Researcher: How does a nanobody grip a surface where exposed aromatic rings lie among charged and polar side chains? The target is the tRNA-modifying enzyme MiaB from Cyanophyceae, possibly a single domain of it.

Target sequence: MKAAERSPRYFGRFEEVLVEGENPRDPSQVMGRTRGNRLTFFTGNLAELKGKVVKVKVTEVRPFSLTGEAVELCVSR

Starting nanobody: QVQLQESGGGLVQAGGSLRLSCAASERTDSIIATGWFRQAPGREREFLAQITLLSGSTYYAESVKDRTTISRDNAKNTVYLEMNNLNADDTGIYFCAALVPDPRRKNGLADYWGQGTQVTVSS

Predicted starting complex, target first:
């Protein structure tokens, strides 16, 4: 198994997520991708966050996606 | 519930190519992403590729990215995996999976898996 797909390294870690969209059945949940291109879902407002990078603490690891909690907005430097 | 059916497996010569299909029982607009995985005998399942169905964005495992293409045909509710330059290490069962919104699940998401299709690469 590739280490990323087994993802003990993801749980509890912080990932920077570029927000691209939202869960179509729950608009309060946005989605984006980590630097490792993992789909990641967390509570947020797409209108405020689309195109921005958010620091997310990973709380659930799934076969090809992550769920987490926003910690802070990683504004562009 | 989403049901997925893989097809296109079988015996392939080394150096050859495969094209697998993953047909979904529901319209692709109810699916967030479709991914392909494989499992060789005695090994754990490994990720190969995924596509986000609304945007068309793709992502590939590093080990296969130079010879693999994932694509979609939304009219047919079907996602394809093409892989070239096959070798014996590519032998295994290939699975598709779908990530689907489900408000009744923890974190609002459910995963559905196909039954798999065997690919065997002969030398």
């Amino acid at each position: 198994m590739k280490a990323a797909e087994r993802s003990p390294r993801y749980f509890g870690r912080f990932e920077e997520v570029l927000v691209e969209g939202e869960n179509p059945r729950d608009p309060s949940q946005v989605m984006g991708r980590t630097r490792g291109n993992r789909l990641t879902f967390f509570t947020g407002n797409l209108a405020e966050l689309k195109g921005k990078v958010v620091k997310v603490k990973v709380t659930e690891v799934r076969p090809f996606s992550l769920t987490g909690e926003a910690v802070e907005l990683c504004v562009s430097r | 519930q989403v049901q997925l059916q893989e097809s296109g497996g079988g015996l392939v010569q080394a150096g050859g190519s495969l094209r697998l299909s993953c047909a979904a029982s529901e319209r692709t607009d109810s699916i967030i992403a479709t991914g392909w995985f494989r499992q060789a005998p005695g090994r754990e399942r490994e990720f190969l590729a995924q596509i986000t169905l609304l945007s068309g964005s793709t992502y590939y495992a590093e080990s296969v990215k130079d010879r693999t293409t994932i694509s979609r045909d939304n009219a047919k509710n079907t996602v394809y995996l093409e892989m070239n330059n096959l070798n014996a290490d590519d032998t295994g069962i290939y699975f598709c999976a779908a990530l689907v919104p489900d408000p009744r699940r923890k974190n609002g998401l459910a995963d559905y898996w196909g039954q798999g299709t065997q690919v065997t690469v002969s030398s």

Modeller: It must cover the rings without stranding polar groups. All structures and outcomes here are computed, not measured. Numbering is sequential along each chain, and each round mutates the best nanobody so far, the parent.

Researcher: Where does Gly108 to Thr, in CDR3, stand against the parent?

Modeller: Behind it in predicted binding. The glycine backbone hydrogen-bonds to target Asn23, whereas threonine yields no reliable pose. Perhaps this loop cannot accommodate a side chain here.

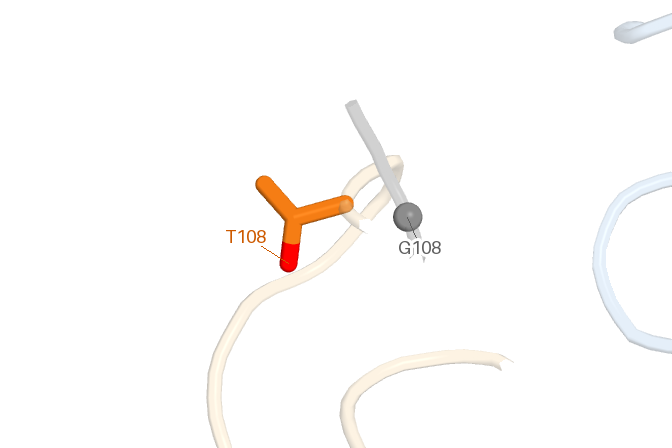
Gly108 to Thr, with no target residue near enough to draw; close-ups show old side chains gray, new ones orange and target residues blue. Throughout, dashed lines are the polar contacts of just the one model drawn; the text goes by what most predictions agree on, which may be fewer bonds.

Researcher: Is Gln50 to Tyr, in CDR2, stronger, weaker or unchanged?

Modeller: Much stronger, as predicted, and it becomes the parent. Glutamine hydrogen-bonds to target Arg33 and the Phe64 backbone. Tyrosine bonds to the Asn37 backbone instead, keeps the packing against Phe64, and adds Asn37 and Leu39. Binder Thr52 also reaches Leu39. A ring with a polar tip seems to suit this partly greasy patch.

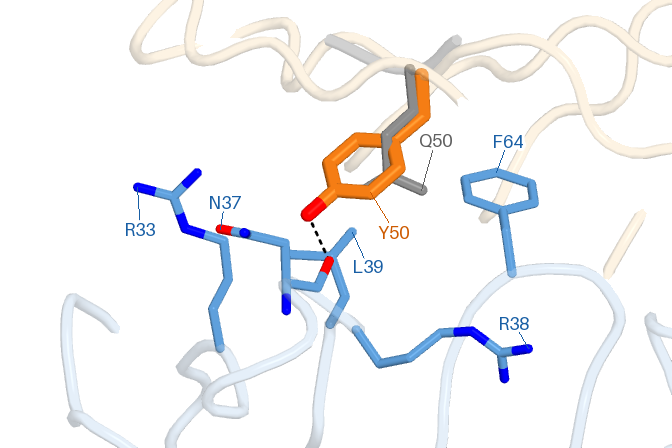
Gln50 to Tyr, with target Arg33, Asn37, Leu39 and Phe64.

Researcher: Does Leu109 to Asp, in CDR3, gain affinity?

Modeller: No, predicted affinity falls sharply. Leucine rests against target Phe41 and Arg62, while aspartate gives no dependable pose. Burying a charge against that ring is probably costly.

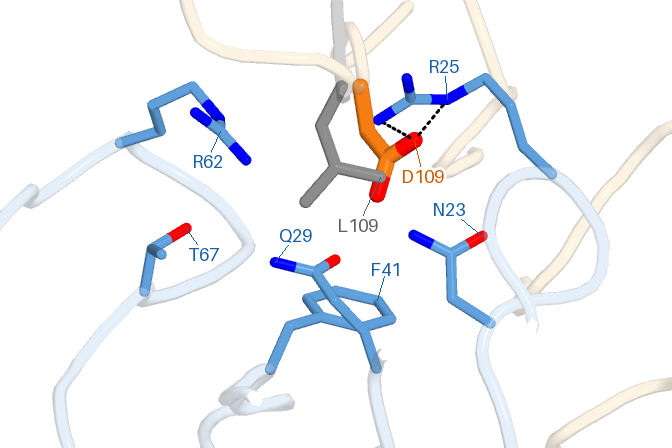
Leu109 to Asp, with target Phe41 and Arg62.

Researcher: Do Asn107 to Ser and Leu109 to Lys together weaken binding?

Modeller: Yes, greatly, in the prediction. Serine keeps the backbone hydrogen bond to target Gln29 but loses asparagine's bond to Glu60 and packing on Thr67. Lysine retains Phe41 and bonds to Thr67, but leaves Arg62. Either mutation could be responsible.

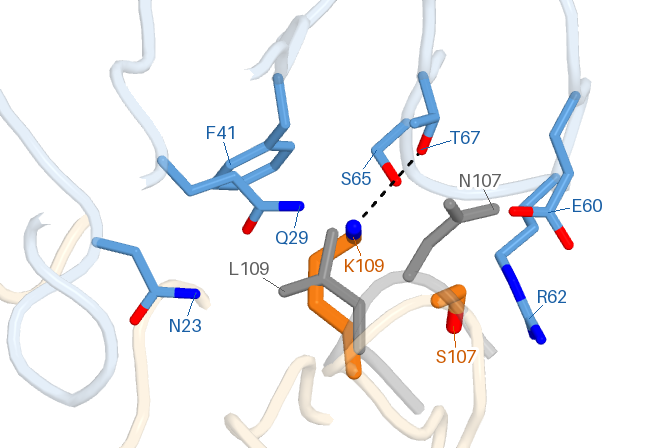
Asn107 to Ser and Leu109 to Lys, with target Gln29, Phe41, Glu60, Arg62 and Thr67.

Researcher: What comes of Ser30 to Asn, in CDR1, with Gly108 to Ser?

Modeller: A reduction in modelled binding. Position 30 only grazes target Arg25 either way. Ser108 loses glycine's faint touch on target Asn23, and neighbouring Asn107 lets go of target Glu60 and Thr67. The loop may be disturbed, though neither mutation is isolated.

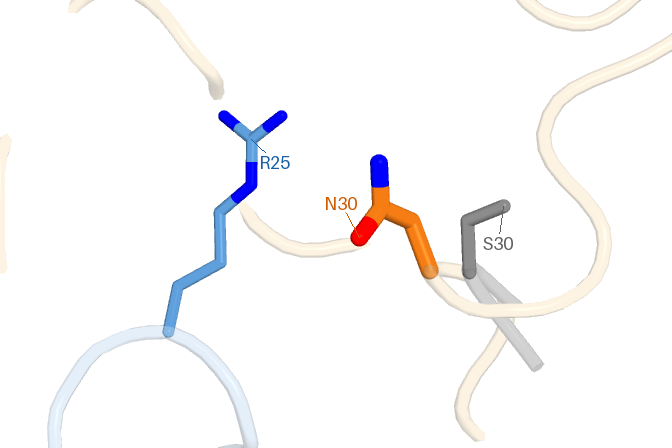
Ser30 to Asn, with target Arg25.

Researcher: Good or bad for binding: Tyr59 to Trp, in CDR2, with Asp111 to Val, in CDR3?

Modeller: Bad, by prediction. Tryptophan lies against target Asn37 as tyrosine does. Valine still meets target Arg62 and Pro63 but cannot make aspartate's salt bridge to Arg62, a plausible but unproven cause.

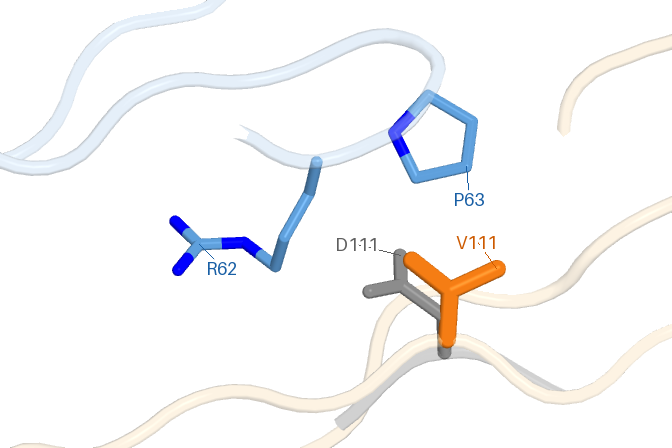
Asp111 to Val, with target Arg62 and Pro63.

Researcher: Where does Thr34 to Glu, in CDR1, with Leu109 to Tyr stand?

Modeller: Far behind the parent in computed binding. Either residue at 34 only brushes target Phe64. Tyr109 keeps Phe41 and hydrogen-bonds to target Asn23 and Gln29, but gives up Arg62. New hydrogen bonds do not guarantee a better pair.

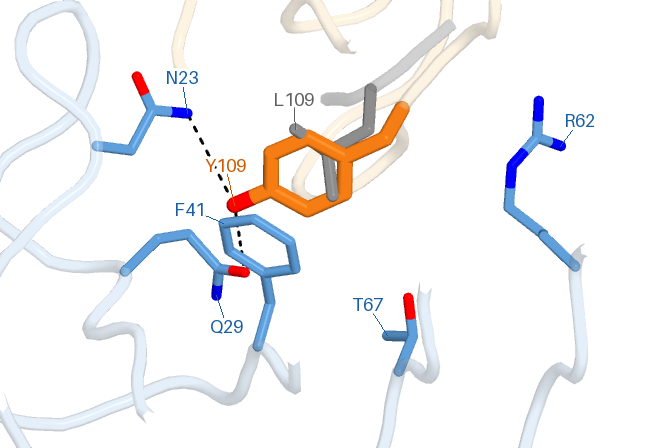
Leu109 to Tyr, with target Asn23, Gln29, Phe41 and Arg62.

Researcher: Stronger, weaker or unchanged with Ser57 to Thr, in CDR2, and Asp111 to Ser?

Modeller: Predicted weaker. Position 57 stays at the fringe of target Arg33. Ser111 keeps target Pro63 but loses both packing and charge pairing with Arg62. That again suggests the aspartate helps, although it has a companion mutation.

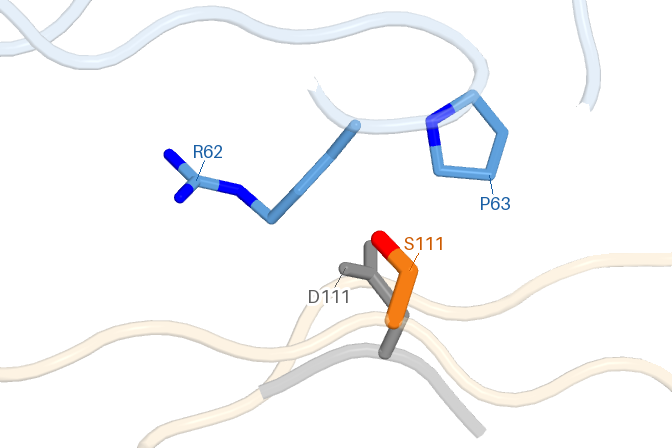
Asp111 to Ser, with target Arg62 and Pro63.

Researcher: Is Gly108 to Asp a gain in affinity?

Modeller: No, a large predicted loss. Where glycine skims target Asn23, aspartate forms a salt bridge with Arg62 but also approaches negatively charged Glu60. Binder Asn107 loses Glu60 and Thr67. Repulsion may compound the apparent difficulty of fitting any side chain here.

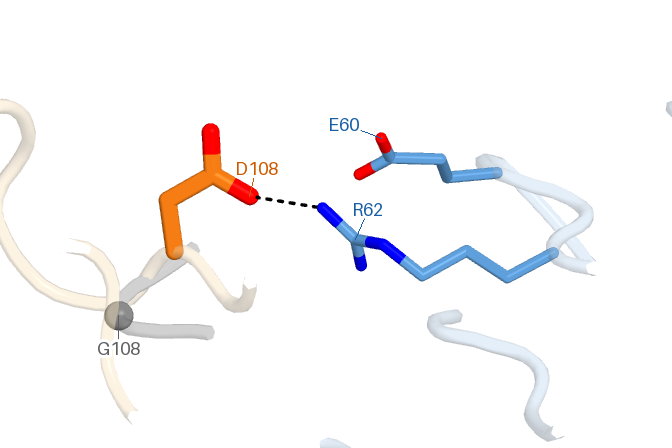
Gly108 to Asp, with target Glu60 and Arg62.

Researcher: Does Leu109 to Val make a weaker binder?

Modeller: Yes, far weaker in the model. Valine keeps target Phe41 but not Arg62. It is hydrophobic, but apparently too short to span both.

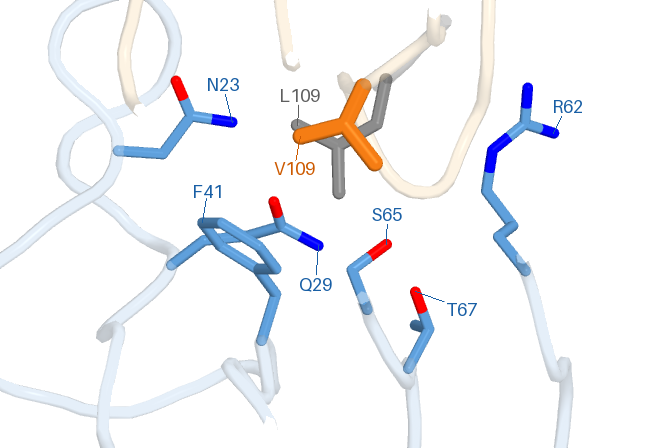
Leu109 to Val, with target Phe41 and Arg62.

Researcher: What is the outcome of Asn107 to Glu?

Modeller: A predicted reduction. Contacts with target Gln29 and Thr67 survive, but the hydrogen bond to Glu60 gives way to two acids side by side, which probably repel. Binder Asp111 also loses its salt bridge.

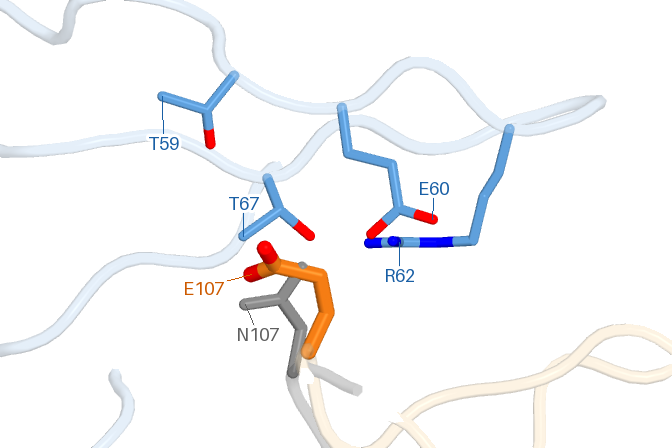
Asn107 to Glu, with target Glu60, Arg62 and Thr67.

Researcher: Is Leu109 to Ile good or bad?

Modeller: Bad for computed binding, though less so than valine. Isoleucine holds target Phe41 and makes a backbone hydrogen bond to Arg62, but lacks leucine's packing there. Since the two are isomers, the branch position seems to matter.

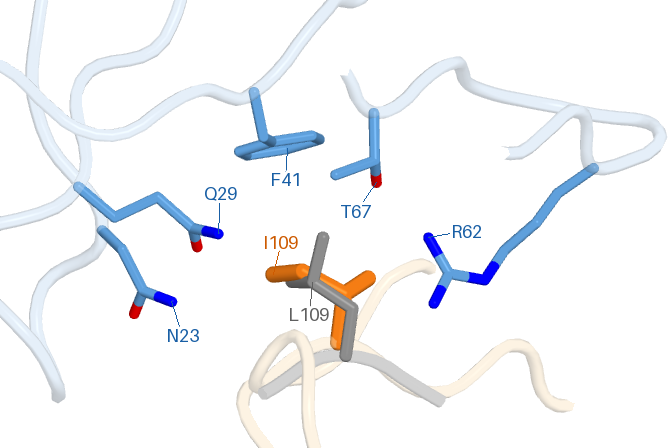
Leu109 to Ile, with target Phe41 and Arg62.

Researcher: Where does Ala33 to Val, in CDR1, with Thr52 to Lys stand?

Modeller: Far behind in the prediction. Valine adds target Leu39 to alanine's contact with Phe64. Lysine trades Leu39 for Met31 and a salt bridge to Glu20. Meanwhile binder Phe47 leaves Phe64 and Leu109 leaves Arg62, so the larger pair may unsettle the surrounding fit.

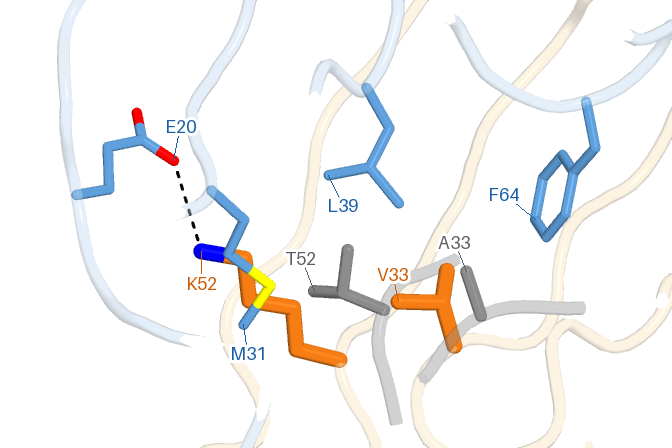
Ala33 to Val and Thr52 to Lys, with target Glu20, Met31, Leu39 and Phe64.

Researcher: Is Leu99 to Thr, in CDR3, stronger, weaker or unchanged?

Modeller: Weaker, as modelled. Leucine bridges target Phe41 and Phe64, while the smaller, more polar threonine reaches only Phe41. That likely leaves the rings less well covered.

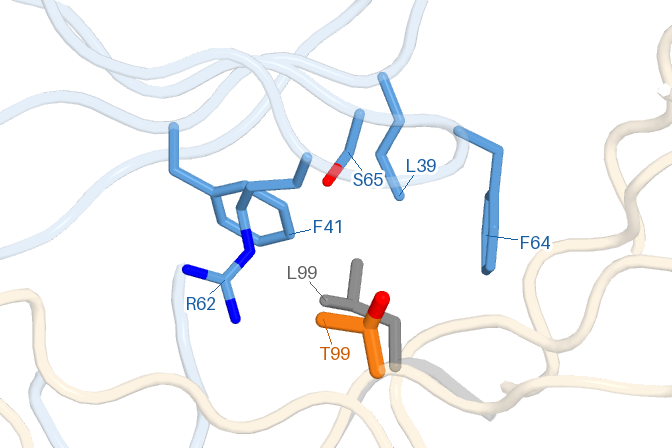
Leu99 to Thr, with target Phe41 and Phe64.

Researcher: Does Ser57 to Thr with Leu99 to Ala gain affinity?

Modeller: No, predicted affinity drops steeply. Thr57 now settles against target Arg33, but Ala99 keeps only Phe64, and the nanobody shifts. Lost bulk between the rings would fit the previous round, though this pair cannot establish it.

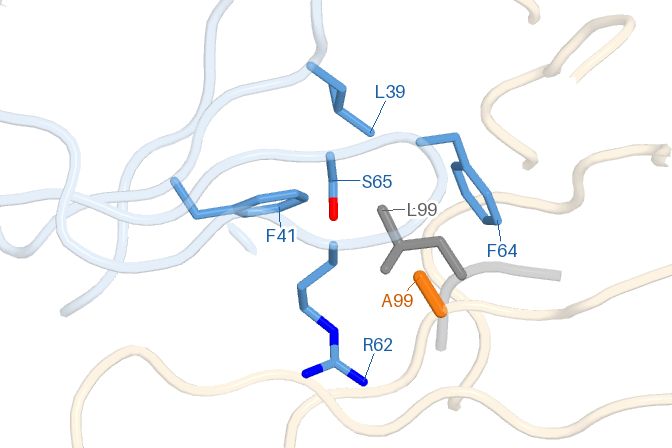
Leu99 to Ala, with target Phe41 and Phe64.

Researcher: Does Pro101 to Tyr, in CDR3, weaken binding?

Modeller: No, it is predicted to strengthen it, and this becomes the parent. Proline touches target Asn23, Pro24 and Arg25, whereas tyrosine lies against Arg25 and Asp26. Its broad ring may suit arginine's flat, charged end.

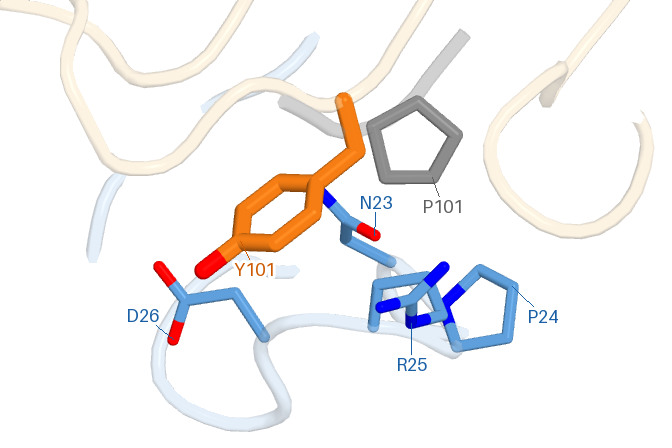
Pro101 to Tyr, with target Asn23, Pro24, Arg25 and Asp26.

Researcher: What comes of Ser30 to Tyr with Ser57 to Thr?

Modeller: A predicted improvement, and both are kept. Tyr30 packs against target Arg25, which serine scarcely reaches, while position 57 remains marginal at target Arg33. The contacts point to tyrosine, but neither mutation is tested alone.

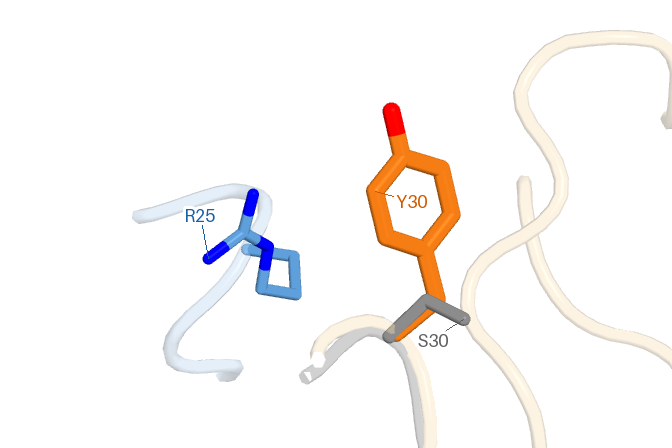
Ser30 to Tyr, with target Arg25.

Researcher: Which design is best overall?

Modeller: That one, carrying Tyr30, Tyr50, Thr57 and Tyr101. It has a confidently modelled interface and is predicted to bind far better than the start.

Final nanobody: QVQLQESGGGLVQAGGSLRLSCAASERTDYIIATGWFRQAPGREREFLAYITLLSGTTYYAESVKDRTTISRDNAKNTVYLEMNNLNADDTGIYFCAALVYDPRRKNGLADYWGQGTQVTVSS

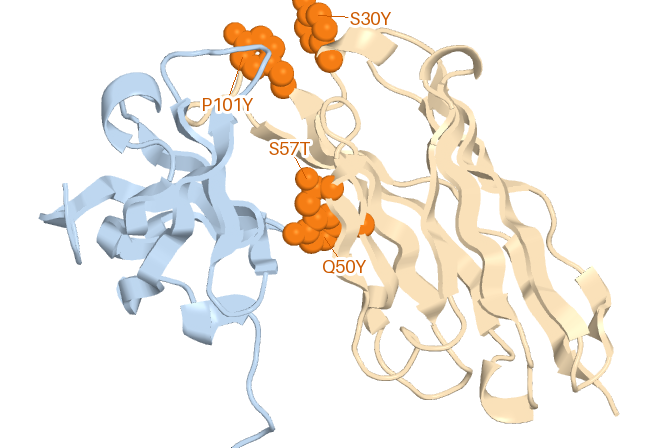
The final complex, target pale blue and binder pale orange, with side chains that differ from the start as orange spheres.

Researcher: What does this target want from a binder?

Modeller: The predictions favor hydrophobic cover for its Phe41, Pro63 and Phe64. Binder Leu99 spans the phenylalanines, Leu109 joins Phe41 to Arg62, and framework Phe37, Phe47 and Trp113 pack around Pro63 and Phe64. Tyrosine suits position 50, reaching target Phe64 and the Asn37 backbone. It also suits 101 and probably 30, both against target Arg25, which pairs with binder Asp29.

They also favor keeping Gly108, Asn107 as a partner for target Glu60, and probably Asp111 beside target Arg62, although that salt bridge is absent from the final model. They disfavor shrinking or reshaping the two leucines, placing acids near Glu60, and trading snug packing for a new salt bridge.